# Fitting a nanobody to a Deinococcus cupin

How can a binder cover oily side chains while accommodating the charges and backbone groups beside them? This site on a cupin type-2 domain-containing protein from Deinococcus mixes all three, across several strands and a proline-containing loop. All structures and mutation effects here come from computational prediction, not measurement.

Target sequence: MERLTMSENVNVGEFTALPARVGMLSFAAGTVLPPGSHEQDEISFIHSGVLRAVSGGQSYTLRGGDVTLIPAGEVHEAEVLEDVTLSYVLLEKL

Starting nanobody: EVQLVESGGGLVQPGGSLRLSCAASGFTFSKYWMYWVRQAPGKGLEWVATIESKEDRTYYVDSVKGRFTISRDNAKKSLYLQMNSLRAEDTAVYYCARNRDEDDPFTTVEELAKYRGQGTLVTVSS

Co-folded model of the target and the binder:
Amino acid sequence: MERLTMSENVNVGEFTALPARVGMLSFAAGTVLPPGSHEQDEISFIHSGVLRAVSGGQSYTLRGGDVTLIPAGEVHEAEVLEDVTLSYVLLEKL
Amino acid sequence: EVQLVESGGGLVQPGGSLRLSCAASGFTFSKYWMYWVRQAPGKGLEWVATIESKEDRTYYVDSVKGRFTISRDNAKKSLYLQMNSLRAEDTAVYYCARNRDEDDPFTTVEELAKYRGQGTLVTVSS
């Protein structure tokens, strides 16, 4: 997983858009997302809350203001620590 | 119509073994990730194990690693859970579940509850 953390000085990050699925989700604290993967690259915009993720074997604490990229096929799981709202984009690979 | 039917539950002594089965119909089984979840008396749903659609990789909650084995047979549209070295804390109703769609970006235990069977009871007791 690659993550863009909100910065006071520079907010730089861009992914080339392709045919995509776009959605929004909310999760209550205590929600468990078991290990899974998908064939699309996933970009997520964490609007609020806190979740602990394990992605590609590495642990992350994600918070409101973070933007994440999970590469296609990368196995990921999460536990929601504080109520989360996020938006996501699934991008098809060329 | 999507159907998942669990079987193989029963009463077993601590240290014993059981093999759960799940028969799937009404969808393209081989395209879906499959899950076992369980609900102990008075508790919420707990994720137990996951298997990829292509049978390559398996994942387990820490409390069952080394004791439980998830497997599938895509030709028979069946999912299995081999449970060894059973403990009293494994007592629960076990549910077979699938993700919402083939490419679900956010599978939660609560979403799995919507796509589960009726369950099979496993009781581990002297």
């Amino acid at each position: 997983m690659e993550r863009l953390t909100m910065s006071e000085n520079v907010n730089v990050g861009e992914f080339t858009a392709l045919p995509a699925r776009v959605g929004m989700l909310s999760f209550a604290a205590g929600t468990v997302l078991p290990p899974g993967s998908h064939e699309q690259d996933e970009i997520s915009f964490i609007h609020s809350g806190v979740l602990r993720a394990v992605s590609g074997g590495q642990s992350y604490t994600l918070r409101g203001g973070d933007v994440t990229l999970i590469p296609a096929g990368e196995v990921h799981e999460a536990e929601v620590l504080e109520d989360v709202t996020l938006s996501y984009v699934l991008l098809e690979k060329l | 119509e999507v159907q998942l039917v669990e079987s193989g539950g029963g009463l077993v002594q601590p240290g014993g073994s059981l093999r759960l089965s799940c028969a799937a119909s009404g969808f393209t089984f081989s395209k879906y990730w499959m899950y076992w979840v369980r609900q102990a008396p008075g508790k919420g749903l707990e994720w137990v194990a996951t298997i990829e659609s292509k049978e390559d990789r398996t994942y387990y909650v820490d409390s069952v690693k080394g004791r439980f084995t998830i497997s599938r047979d895509n030709a028979k549209k069946s999912l299995y859970l081999q449970m060894n070295s059973l403990r009293a804390e494994d007592t629960a109703v076990y549910y077979c579940a699938r993700n919402r769609d083939e490419d679900d970006p956010f599978t939660t235990v609560e979403e799995l509850a919507k796509y589960r069977g009726q369950g099979t009871l496993v009781t581990v007791s002297s």

Numbering is sequential along each chain and follows no antibody scheme. Each variant mutates the baseline, the best nanobody so far, and is compared with it.

## CDR2 and the hydrophobic residues of CDR3

What does K54Y do to a CDR2 lysine that only grazes target E39?

Result: Predicted binding is essentially unchanged. Y54 finds no lasting partner, suggesting a peripheral position, although binder W33 gains contact with target P35 and V75.

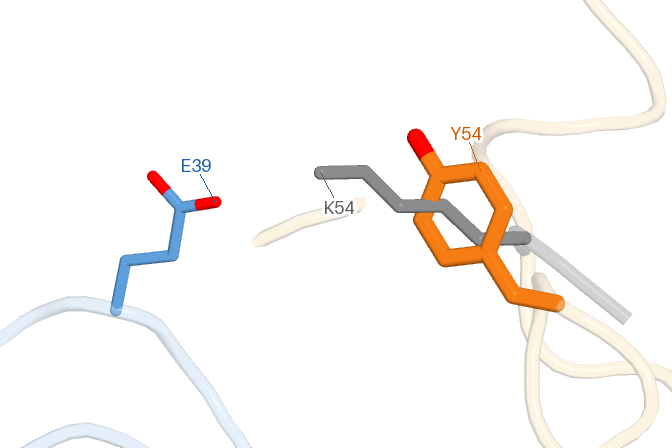
K54Y near target E39, with the old side chain gray, the new one orange and target residues blue. In every panel, a dashed line is a polar contact in that particular model; the discussion ignores those that don't recur across predictions.

What if K54H, at that same edge, accompanies F106H in CDR3, where phenylalanine lies against target L25, F27, L33, E42, L86 and Y88?

Result: The variant ranks about the same. Neither histidine can be placed reliably, so contacts cannot explain why a more polar ring is tolerated.

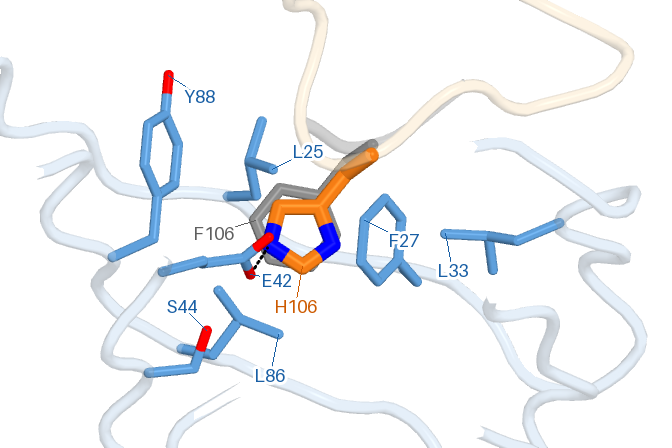
F106H among target L25, F27, L33, E42, S44, L86 and Y88.

How do Y59F and L112F fare together? Binder Y59 in CDR2 rests on target P35 and V75, while L112 in CDR3 brushes target P34.

Result: The ranking holds steady. F59 keeps the same partners, suggesting that the hydroxyl is dispensable. F112 settles against target P34, and binder W33 reaches target P35.

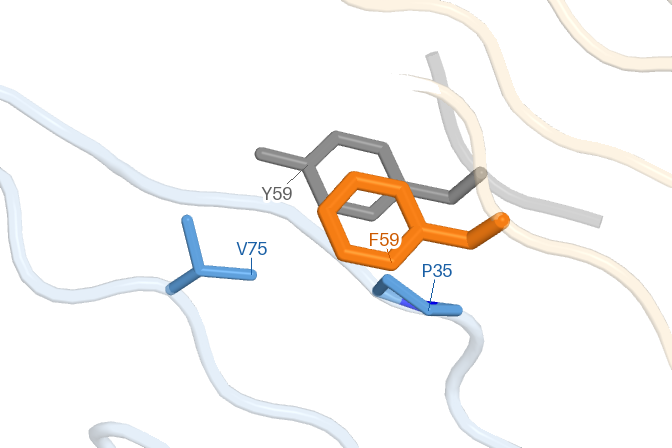
Y59F beside target P35 and V75.

What follows from E52D with V109Y? Binder E52 in CDR2 skims target V75. In CDR3, V109 touches target V32 and P34, and its backbone hydrogen-bonds to that of V32.

Result: Predicted binding is reduced, and neither new residue has a dependable placement. Tyrosine may be too bulky here, but the shorter acid could also contribute.

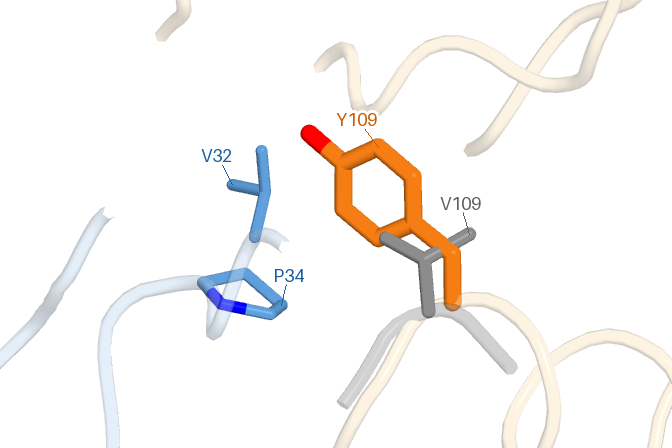
V109Y beside target V32 and P34.

What about T50Y with F106Y? Binder T50 in CDR2 lightly touches target P34 and P35, while F106 occupies the largely hydrophobic patch around target L25.

Result: This pair ranks level with the baseline. Y50 meets target P35 and G36 and hydrogen-bonds to the S37 backbone. Y106 contacts target L25, E42 and H76, with hydrogen bonds to E42 and S44. Binder Y35 also bonds to the target's P35 backbone. These bonds may only repay the cost of displacing water.

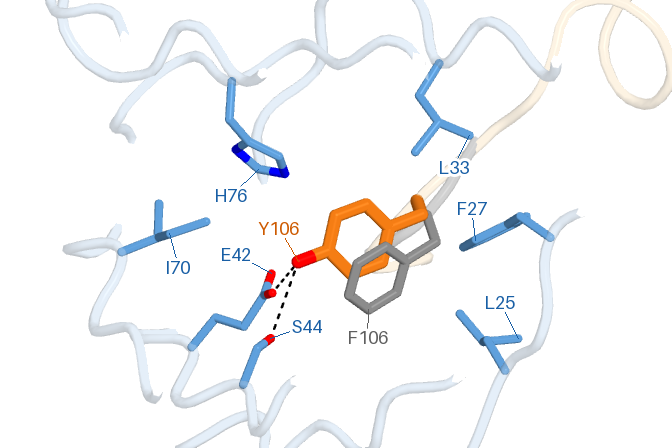
F106Y among target L25, F27, L33, E42, S44, I70 and H76.

## Charges around the interface

What happens with R100K and A113G in CDR3? Binder R100 sits near the similarly positive target R21, while A113 has no regular partner.

Result: The variant ranks better and becomes the baseline. Neither new residue makes steady target contact, and binder F106 loses target L86. Relief of charge repulsion is plausible, though glycine's flexibility could matter too.

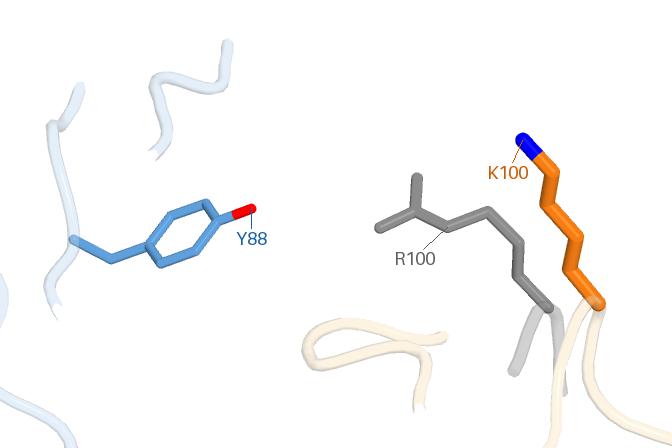
R100K with target Y88.

How does the interface respond to Y35E and Y59R? Binder Y35 in CDR1 leans on target P34, and Y59 on target P35 and V75.

Result: It ranks worse, with no trustworthy placement for either residue. Aromatic rings pair well with proline, and charged replacements probably sacrifice that fit at one or both positions.

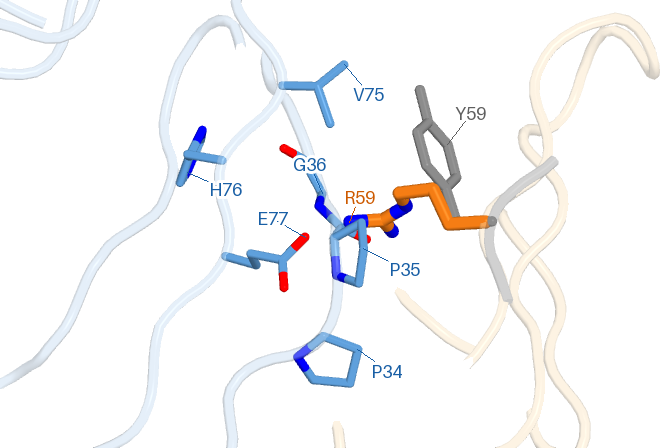
Y59R laid onto the earlier design's pose, near target P34, P35, G36, V75, H76 and E77.

What if D103S and P105D move an acid along CDR3? Binder D103 has a backbone hydrogen bond with target R21, and P105 sits against target L90.

Result: Predicted binding stays much the same. D105 forms a salt bridge with target R21 and retains L90, but S103 scarcely reaches R21 and binder F106 loses target L33. Gains and losses may cancel.

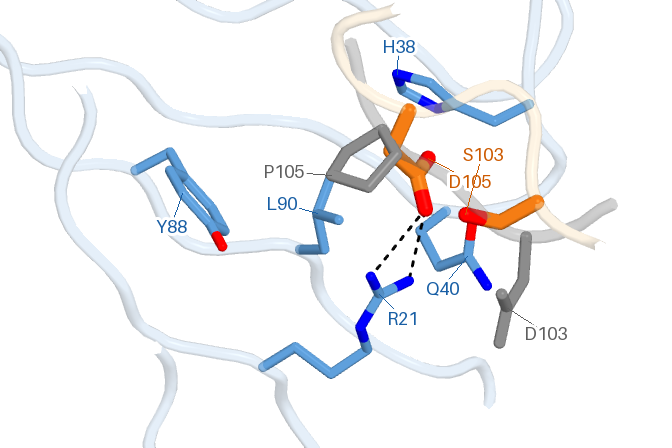
P105D and D103S near target R21, H38, Q40, Y88 and L90.

## The contact with target V32 and P34

What does V109F do alone, replacing the valine that touches target V32 and P34 and bonds to the V32 backbone?

Result: Predicted binding is sharply reduced. F109 cannot be positioned with confidence. As with tyrosine, a rigid ring may not fit this spot.

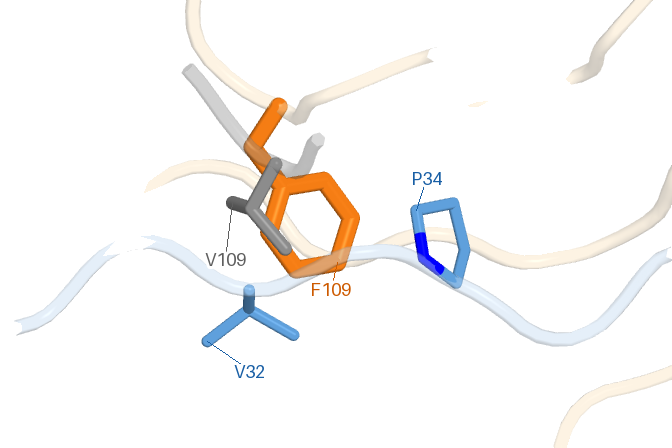
V109F beside target V32 and P34.

And if that valine undergoes V109M, together with R57V at a CDR2 arginine that just reaches target V75?

Result: Predicted binding is improved, and both mutations carry forward. V57 has no steady partner, while M109 keeps target P34 but gives up V32. Binder W33 gains target V75, Y35 bonds to the target's P35 backbone, and D103 meets target H38. Binder F106 loses target L25, E42 and Y88. Flexible methionine may let the interface resettle.

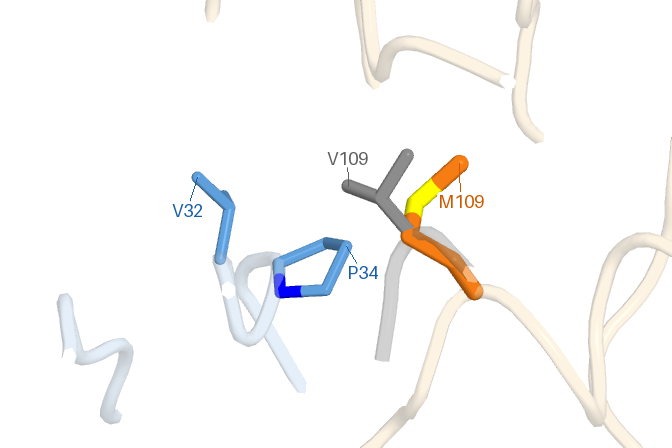
V109M beside target V32 and P34.

What does M109V show, removing the methionine from target P34 while binder V57 stays?

Result: The reversal ranks far worse, isolating methionine's value in this background. Valine recovers its earlier contacts, and binder F106 regains target L25, E42 and L86. However, binder D103 loses target H38, D104 its salt bridge to target R21, and P105 its contact with target L25. That stretch of CDR3 apparently matters more than the restored contacts.

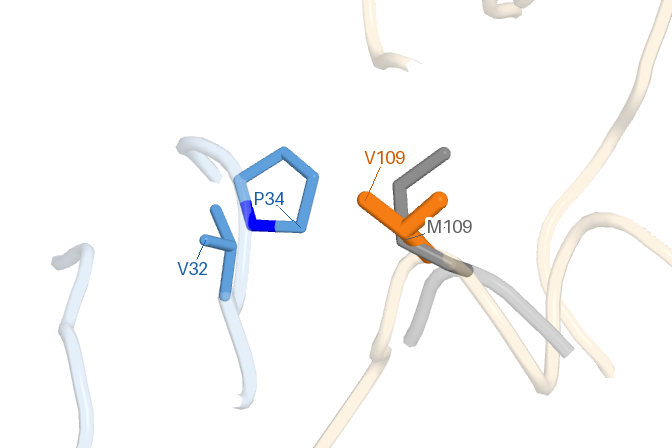
M109V beside target V32 and P34.

## Acidic residues at the periphery

What comes of E111S, at a CDR3 glutamate with no consistent target contact?

Result: Predicted binding hardly moves. S111 also lacks a partner, which may explain the tolerance. Binder T107 gains target P34, while F106 loses target F27.

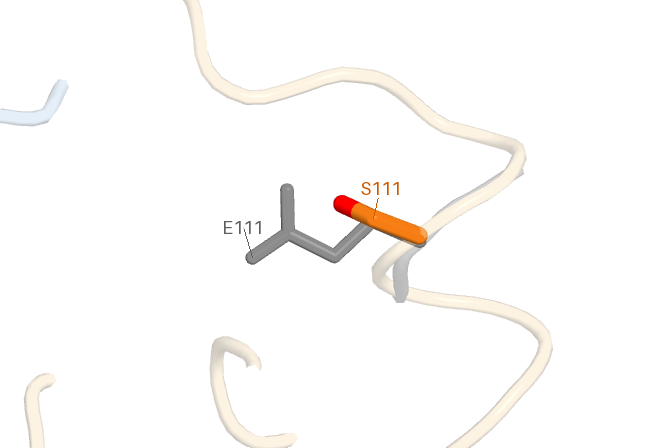
E111S, with no target residue close enough to draw.

How do E55D in CDR2 and D101E in CDR3 fare, when neither original acid steadily touches the target in this baseline?

Result: The pair ranks far worse, and both placements are uncertain. The contacts offer no explanation. Altered side-chain length might disturb a loop's shape, but neither mutation is tested alone.

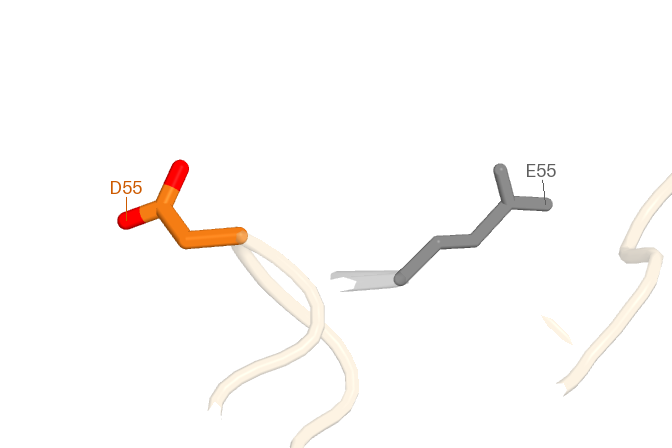
E55D laid onto the earlier design's pose, with no target residue close enough to draw.

## Along the target's proline loop

What is the effect of T107V, where the CDR3 threonine only skirts target L33, P34, P35 and G36?

Result: It ranks better and joins the baseline. V107 nestles against target P34, although binder F106 loses target F27. Exchanging a hydroxyl for a methyl probably suits the nonpolar proline ring while adding little bulk.

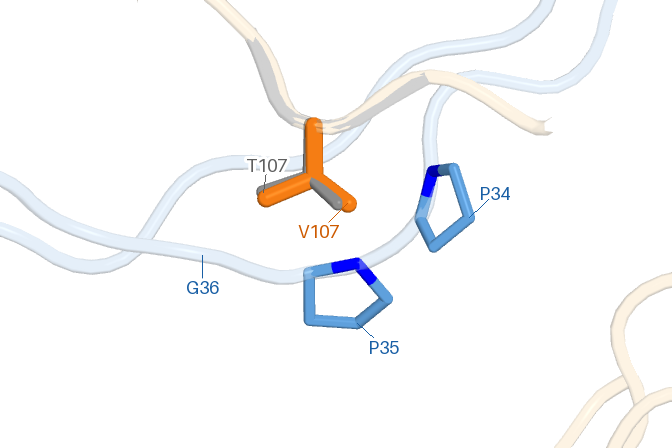
T107V beside target P34, P35 and G36.

What do W33Y and D104E bring? Binder W33 in CDR1 covers target P35, G36, S37 and V75, while D104 in CDR3 forms a salt bridge with target R21.

Result: Predicted binding is about the same. Y33 touches target G36 and V75 and hydrogen-bonds to S37, E104 keeps the salt bridge, and binder T50 gains target P35. Both replacements seem to preserve the relevant chemistry.

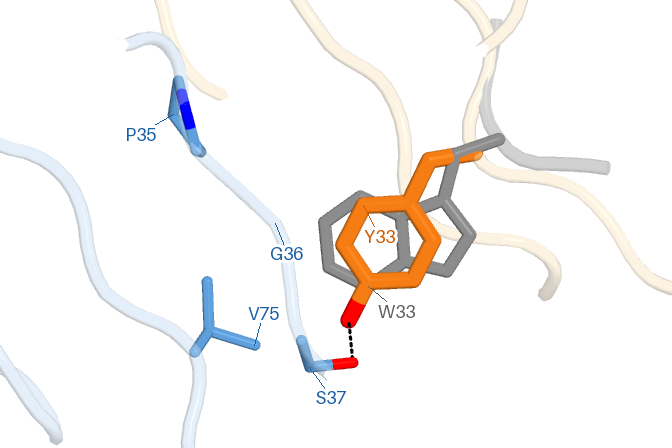
W33Y beside target P35, G36, S37 and V75.

What if W33H replaces that same tryptophan, while V107K replaces the valine resting on target P34?

Result: Predicted binding is greatly reduced, with neither residue reliably placed. A charge against proline, a smaller and more polar ring over the loop, or both could be responsible.

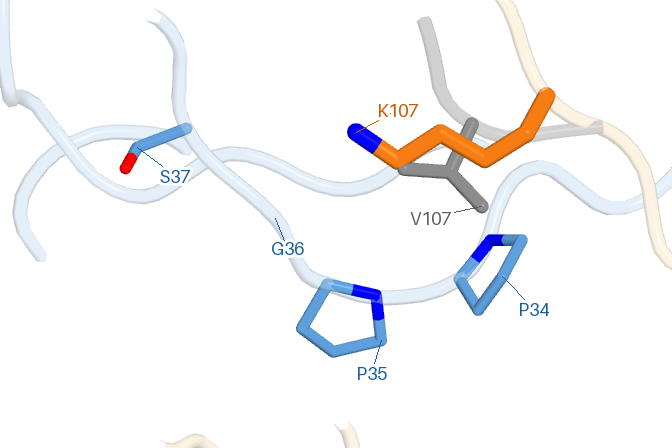
V107K near target P34, P35, G36 and S37.

## The whole interface

The best design is the T107V variant, which also carries R57V, R100K, V109M and A113G. It ranks far better than the start, and its interface is predicted with moderate confidence.

Final sequence: EVQLVESGGGLVQPGGSLRLSCAASGFTFSKYWMYWVRQAPGKGLEWVATIESKEDVTYYVDSVKGRFTISRDNAKKSLYLQMNSLRAEDTAVYYCARNKDEDDPFVTMEELGKYRGQGTLVTVSS

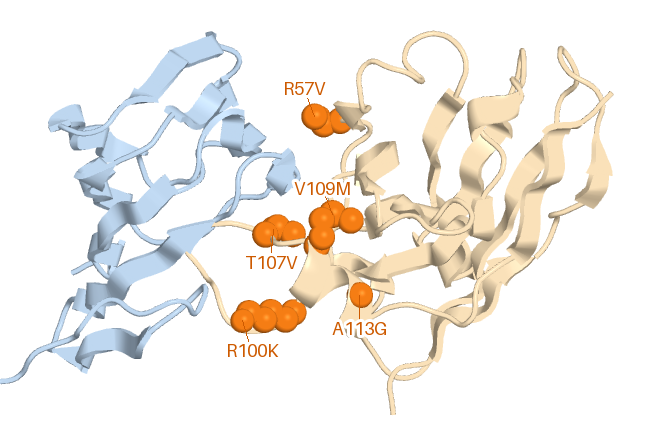
The final complex, with the target pale blue, the binder pale orange and side chains that differ from the start as orange spheres.

The predictions favor aromatic and nonpolar cover for the target loop around P34 and P35. Binder W33, Y35, Y59 and framework W47 supply the rings, with tyrosine tolerated at 33 and phenylalanine at 59. Against target P34, single mutations support valine over threonine at binder position 107 and methionine over valine at 109.

Elsewhere in CDR3, the favored arrangement has D103 and an acid at 104 engaging target R21. Binder P105 lies on target L25, Y88 and L90, with backbone hydrogen bonds to H38 and H76. Binder F106 meets target L33 and H76, though earlier variants tolerate other rings there.

The predictions argue against an aromatic ring at binder position 109. Less certainly, because the mutations come in pairs, they discourage arginine at 100, charges at 35, 59 or 107, histidine at 33, and combining E55D with D101E.